Biochemist: The target is the PadR N-terminal domain-containing transcription regulator from Erythrobacter sp. YT30: MRKGVVELCVLALLDDGPAYGYQIAQRLALHPSLSMKESTLYLLLARLQKEGLVAVEMRASERGPKRRYFSLNADGRARLKGMASFWGEMREDVGAVIGGETS

The starting binder is a nanobody: EVQLVESGGGLVQPGGSLRLSCAASGFTFSSYIMAWFRQAPGKEREFVAESFLGGVTLYGASVVGRFTMSRDDSKNTVYLQMNSLRAEDTAVYYCAAGRFPDSEDDYEYWGQGTLVTVSS

Backbone model:
Amino acid sequence: MRKGVVELCVLALLDDGPAYGYQIAQRLALHPSLSMKESTLYLLLARLQKEGLVAVEMRASERGPKRRYFSLNADGRARLKGMASFWGEMREDVGAVIGGETS
Amino acid sequence: EVQLVESGGGLVQPGGSLRLSCAASGFTFSSYIMAWFRQAPGKEREFVAESFLGGVTLYGASVVGRFTMSRDDSKNTVYLQMNSLRAEDTAVYYCAAGRFPDSEDDYEYWGQGTLVTVSS
Repeated sequence: MRKGVVELCVLALLDDGPAYGYQIAQRLALHPSLSMKESTLYLLLARLQKEGLVAVEMRASERGPKRRYFSLNADGRARLKGMASFWGEMREDVGAVIGGETS
Repeated sequence: EVQLVESGGGLVQPGGSLRLSCAASGFTFSSYIMAWFRQAPGKEREFVAESFLGGVTLYGASVVGRFTMSRDDSKNTVYLQMNSLRAEDTAVYYCAAGRFPDSEDDYEYWGQGTLVTVSS
């Protein structure tokens, strides 16, 4: 369950702009339930690239060193939109089953 | 003494294929992240592919879908299979090794390079 939710969150973070692995891990860690080891994050990011959803580039943002940046492409943005829509439905359904919040 | 020796470069026509090899010696190969970079004349060095421990690979945006990197720890060798080659793939291709590189500057060892020319 958490892996699918973390994928949605990673895509959402990249929608804000390109980011390198440490930045992504740090932003996830602000939300403890979404936190993950950097090695696990790289597995996810590599899978997203293999699926054609993210691109990888070594680049510098300013005078800093070239870093491994990840960015969404058009297919990645489409996946994010679909997943975010489905999440809204699933969140409501799960809430109904476990909390009885909808009657 | 650490050595990375690239081979397999040459002249190939657009749309063609070529396979590069990089033989490594002088370090514990299975403990290193291996990568391919390339540099065309007058341009900055460009990331091509990277093989993490455990078989995770990442590719540069310009080559993803066309190039495949693999590693064989029993032979201390990495490979780069290049398909659907284009003129813009013409460059010197470098093999590199680092233990935990966060950036290009963190790669500890570099090969001498092998020239790939894509021209009709």

Where do they meet?

Structural biologist: On the target's helical stretch from E38 to Q49, and on strands carrying V56, M58, R68 and F70. The nanobody uses CDR2, CDR3 and part of its framework. Numbering is sequential along each chain. All structures and binding effects here are computed, not measured.

Biochemist: The first step swaps L58I in the binder's CDR2 and E104W in CDR3. What happens?

Structural biologist: The pair is predicted to be harmless, ranking about level, so the starting design remains the current lead. I58 keeps leucine's contacts with target Y42, A46 and F70 and adds target V56. E104 hardly reached the target, whereas W104 lies against its G21, Y42 and L45. The pose shifts, however, and binder P101 loses a backbone hydrogen bond to target R68.

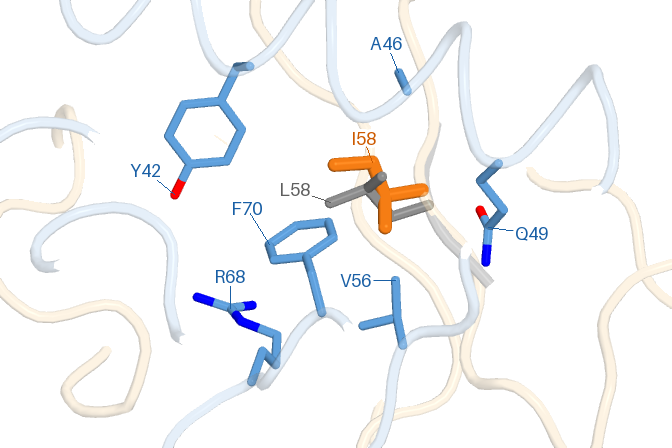
L58I near target Y42, A46, V56 and F70, with the old side chain gray, the new one orange and target residues blue. The close-ups each come from a single predicted structure, whose polar contacts are dashed; the discussion ignores those that don't recur across predictions.

Biochemist: What about F52A in CDR2 with D102P in CDR3?

Structural biologist: That ranks higher and becomes the current lead. A52 only grazes target Y42, where phenylalanine packed, while binder E50 and F100 gain contacts with that tyrosine. D102 sat near the target's similarly charged E38; P102 rests on target Y42 and R68. Relieving repulsion may help, but neither swap is isolated.

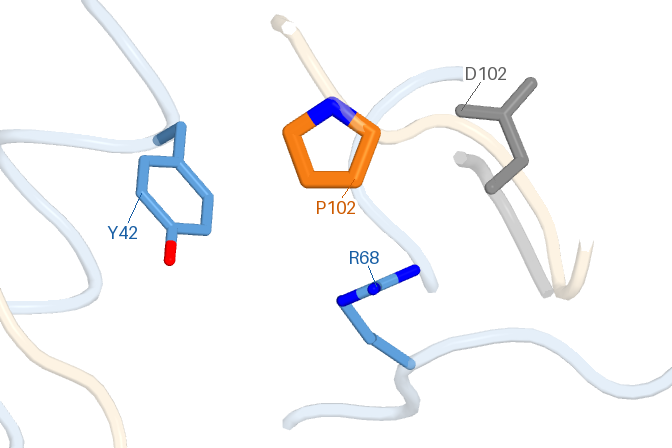
D102P with target Y42 and R68, the old binder overlaid on the new pose.

Biochemist: And P101V with Y107E, both in CDR3?

Structural biologist: The variant scores far below the current lead, with no reliable pose. P101 rested on target S39, and Y107 hydrogen-bonded to target R68. Losing either proline's rigidity or the aromatic ring could be responsible.

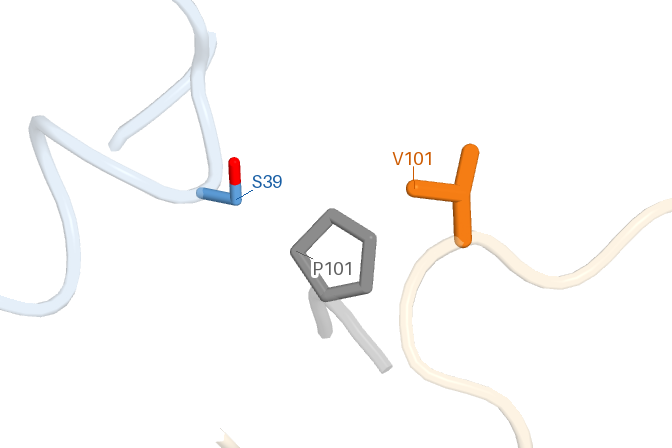
P101V with target S39, overlaid on the earlier pose.

Biochemist: How does V56T in the binder's CDR2 fare?

Structural biologist: It is predicted to be harmless, with little change in rank, and isn't kept. Threonine resembles valine in shape and touches target L43 as before, so a hydroxyl seems tolerated here.

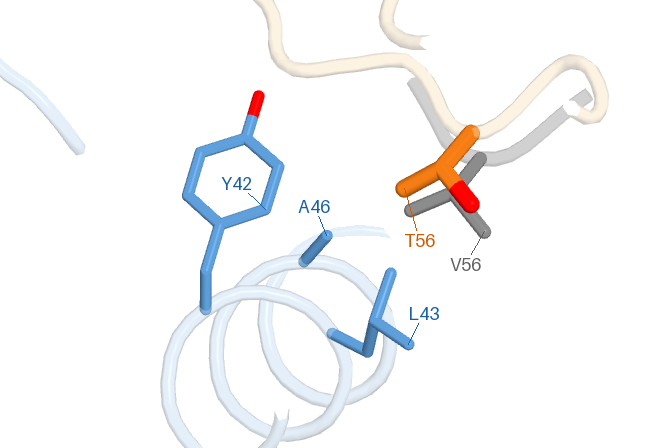
V56T beside target Y42, L43 and A46.

Biochemist: Suppose we take L58F with S103N in CDR3?

Structural biologist: Together they rank far lower, and no dependable pose emerges. L58 nestled among target Y42, A46, Q49, V56 and F70, while S103 made a backbone hydrogen bond with target R67. Phenylalanine may crowd that patch, though asparagine could also be at fault.

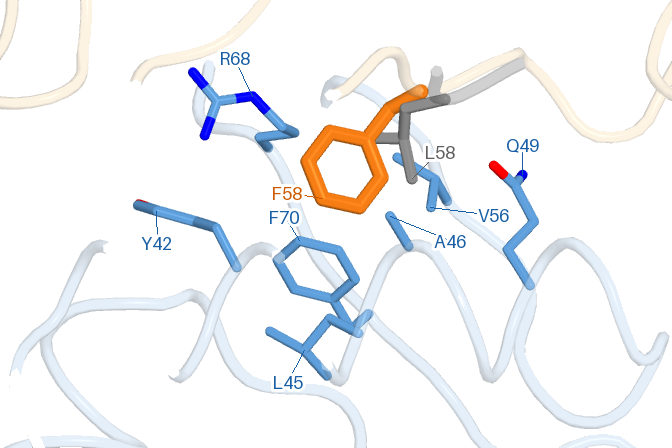
L58F among target Y42, A46, Q49, V56 and F70.

Biochemist: And L58A with F100Y in CDR3?

Structural biologist: This is predicted to be very harmful, again leaving the pose uncertain. Alanine would underfill leucine's patch, and tyrosine adds a hydroxyl to the ring that lay against target S39 and Y42. Either might explain it.

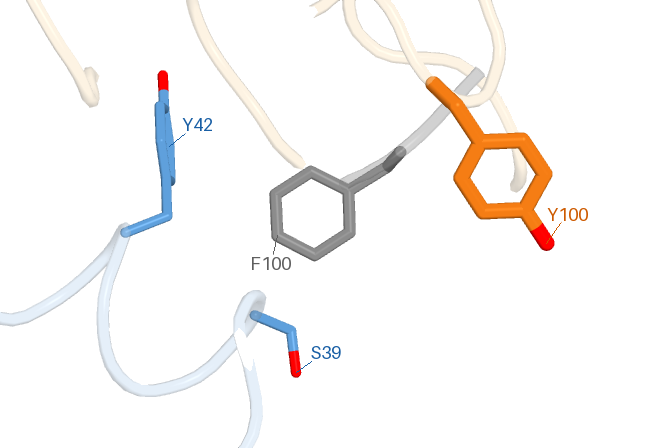
F100Y with target S39 and Y42, overlaid on the earlier pose.

Biochemist: What does E104W do alone?

Structural biologist: It scores far above the current lead and replaces it. Glutamate formed a salt bridge with target R67. Tryptophan instead settles among target G21, Y22, E38, L41, Y42 and L45, and hydrogen-bonds to E38. Its ring presumably buries nonpolar surface while offering an NH to the acid. The opening step paired this swap with L58I and lacked F52A and D102P, so context apparently matters.

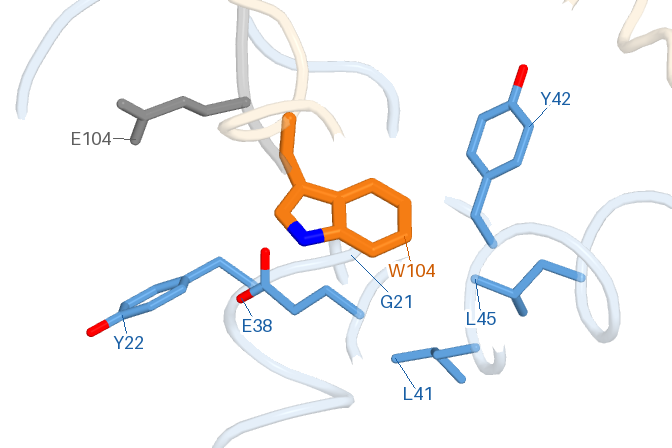
E104W among target G21, Y22, E38, L41, Y42 and L45, the old binder overlaid on the new pose.

Biochemist: How about T57Y in CDR2?

Structural biologist: It ranks much lower. Both side chains merely brush target A46 and Q49, so the local contacts don't explain it. Elsewhere, binder W104 loses touch with target L41, and binder F47 with target R68.

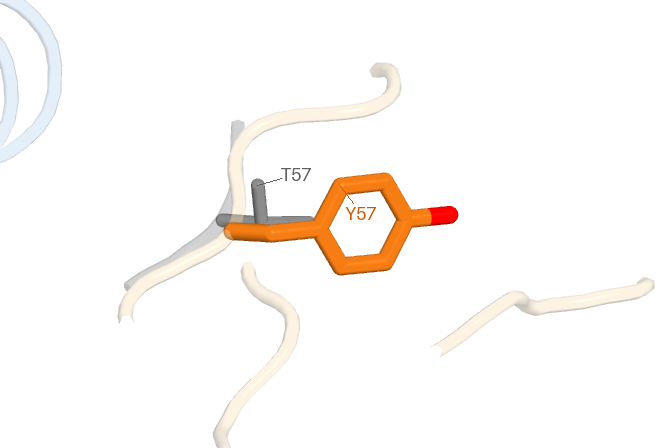
T57Y, with no target residue close enough to draw.

Biochemist: And E50P, also in CDR2?

Structural biologist: That swap is predicted to be severely harmful, with no trustworthy pose. E50 hydrogen-bonded to target Y42 and formed a salt bridge with target R68. Proline's side chain can do neither, and it may also distort the backbone.

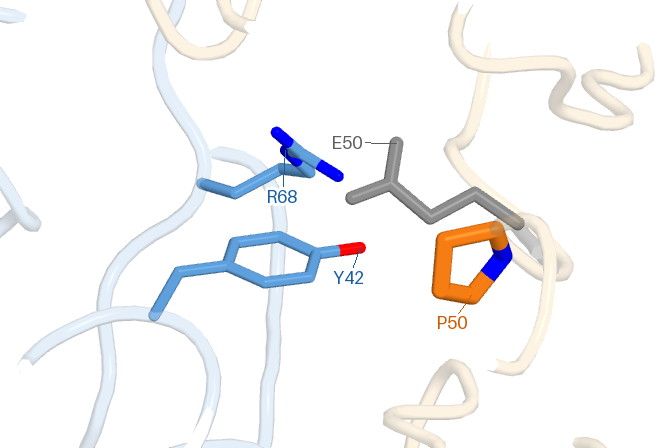
E50P with target Y42 and R68, overlaid on the earlier pose.

Biochemist: What comes of D105L in CDR3?

Structural biologist: It scores far below the current lead. Aspartate lay against target R67 and R68, engaging both the charge and the backbone of R68. Leucine touches only target K66. This basic stretch seems to favor an acidic partner.

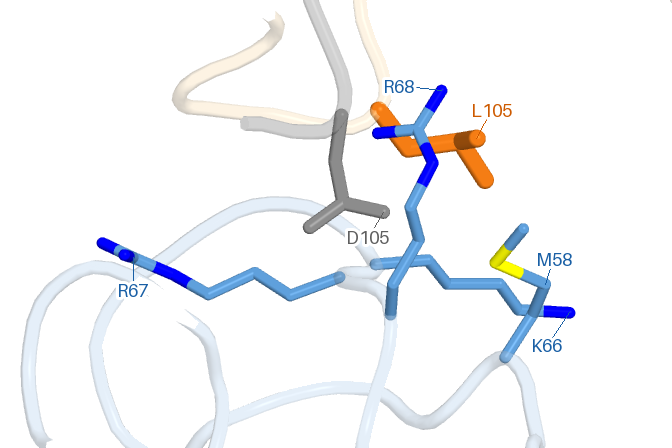
D105L near target M58, K66, R67 and R68.

Biochemist: Over in CDR1, what about I33G?

Structural biologist: The design ranks far lower. Isoleucine leaned on target Y42, whereas glycine makes no lasting contact. Binder D105 also loses its salt bridge to target R68, so I33 may support the wider interface.

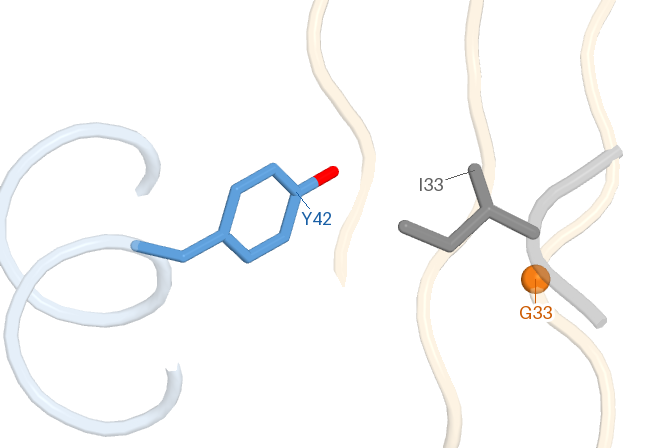
I33G beside target Y42.

Biochemist: And L58I combined with Y107F?

Structural biologist: The combination is predicted to be helpful and becomes the current lead. I58 trades contact with target Q49 for Y42, keeping target A46, V56 and F70. F107 packs against target R68 where tyrosine hydrogen-bonded, although binder D105 loses some contacts. Snugger nonpolar packing is plausible, but I can't divide the credit.

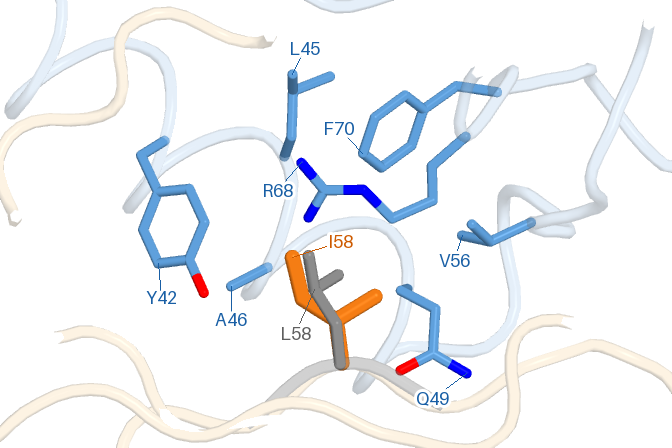
L58I among target Y42, A46, Q49, V56 and F70.

Biochemist: What about Y59I in CDR2?

Structural biologist: It ranks higher and is carried forward. Both residues make the same backbone hydrogen bond to target Q49, so the contacts leave the gain unexplained.

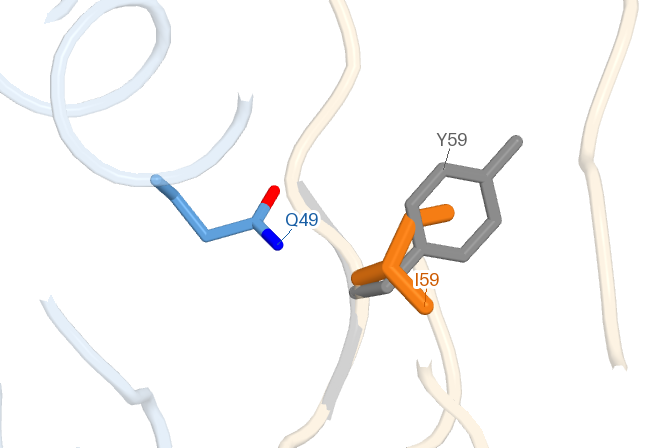
Y59I beside target Q49.

Biochemist: How does E50V compare?

Structural biologist: It scores far below the current lead and yields no convincing pose. Like proline, valine cannot supply the hydrogen bond to target Y42 or the salt bridge to target R68, which suggests the carboxylate itself matters.

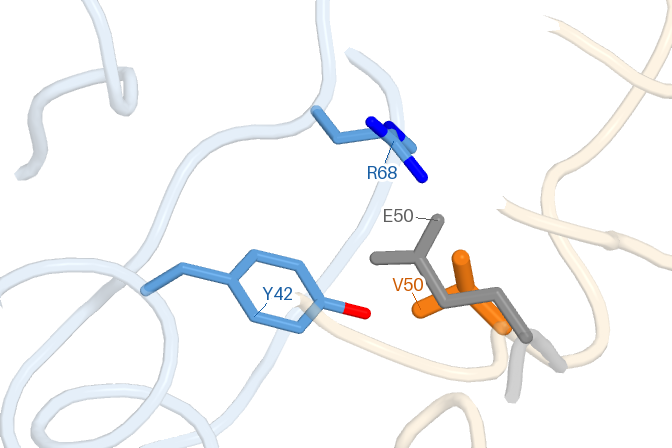
E50V with target Y42 and R68, overlaid on the earlier pose.

Biochemist: And W104E?

Structural biologist: The reversal is predicted to be strongly harmful. Glutamate regains its salt bridge with target R67 but vacates the pocket around target Y22, L41 and L45. That charge pair apparently cannot replace the buried ring.

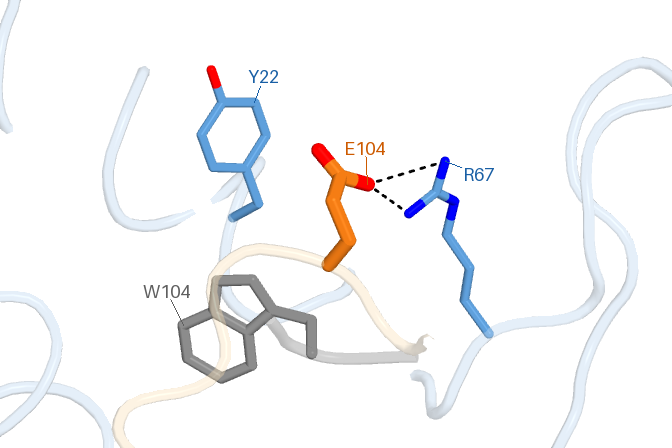
W104E with target Y22 and R67, the old binder overlaid on the new pose.

Biochemist: What happens with P102H?

Structural biologist: It ranks lower. Proline sat against target E38 and Y42, while histidine finds no stable contact. Since aspartate didn't pack here either, the compact, rigid proline may fit this loop best.

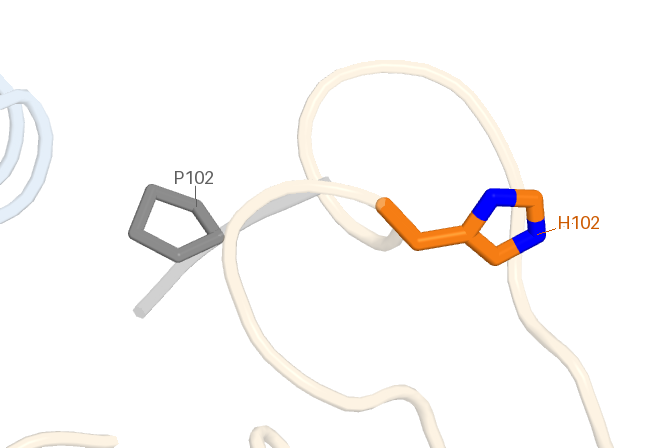
P102H, the old binder overlaid on the new pose, with no target residue close enough to draw.

Biochemist: And F100N?

Structural biologist: That scores far below the current lead. Phenylalanine covered target S39 and Y42; the smaller, polar asparagine holds neither. With the earlier F100Y pair, this hints that a nonpolar ring suits the spot.

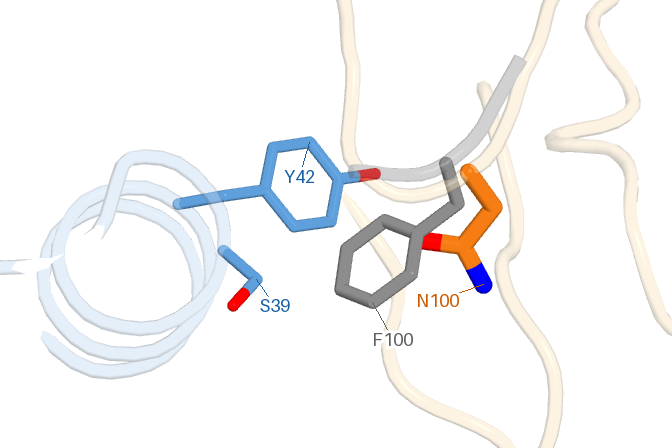
F100N beside target S39 and Y42.

Biochemist: Which design comes out best overall?

Structural biologist: The one carrying F52A, L58I, Y59I, D102P, E104W and Y107F, which ranks far higher than the start and has a confidently predicted interface: EVQLVESGGGLVQPGGSLRLSCAASGFTFSSYIMAWFRQAPGKEREFVAESALGGVTIIGASVVGRFTMSRDDSKNTVYLQMNSLRAEDTAVYYCAAGRFPPSWDDFEYWGQGTLVTVSS

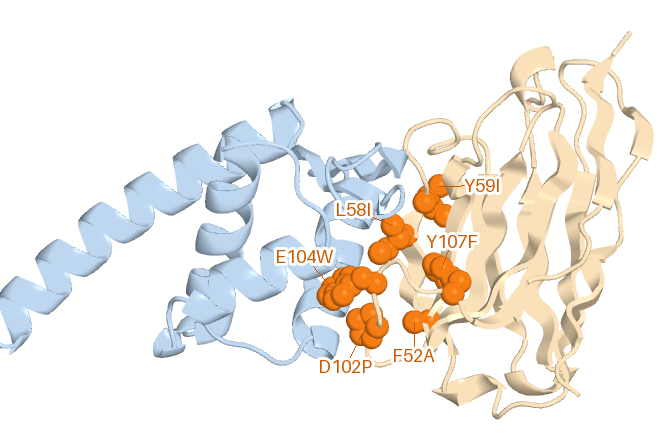
The final complex, target pale blue and binder pale orange, with side chains that differ from the start as orange spheres.

Biochemist: So what does this target want from a binder?

Structural biologist: The predictions favor tryptophan at binder position 104, filling the pocket formed by target G21, Y22, E38, L41, Y42 and L45. They favor nonpolar packing around target Y42, from binder I33, I58, F100 and P102, and acids facing target R68, from binder E50 and D105. A medium aliphatic side chain seems to suit binder position 58, and isoleucine outranks tyrosine at 59. Binder A52 and F107 fit too, though each arrived alongside another swap.

The predictions argue against making those acids nonpolar, shrinking binder I33 or F100, and placing tyrosine at binder 57, histidine at 102 or glutamate at 104. Phenylalanine or alanine at 58 also looks risky, although that evidence comes only from paired swaps.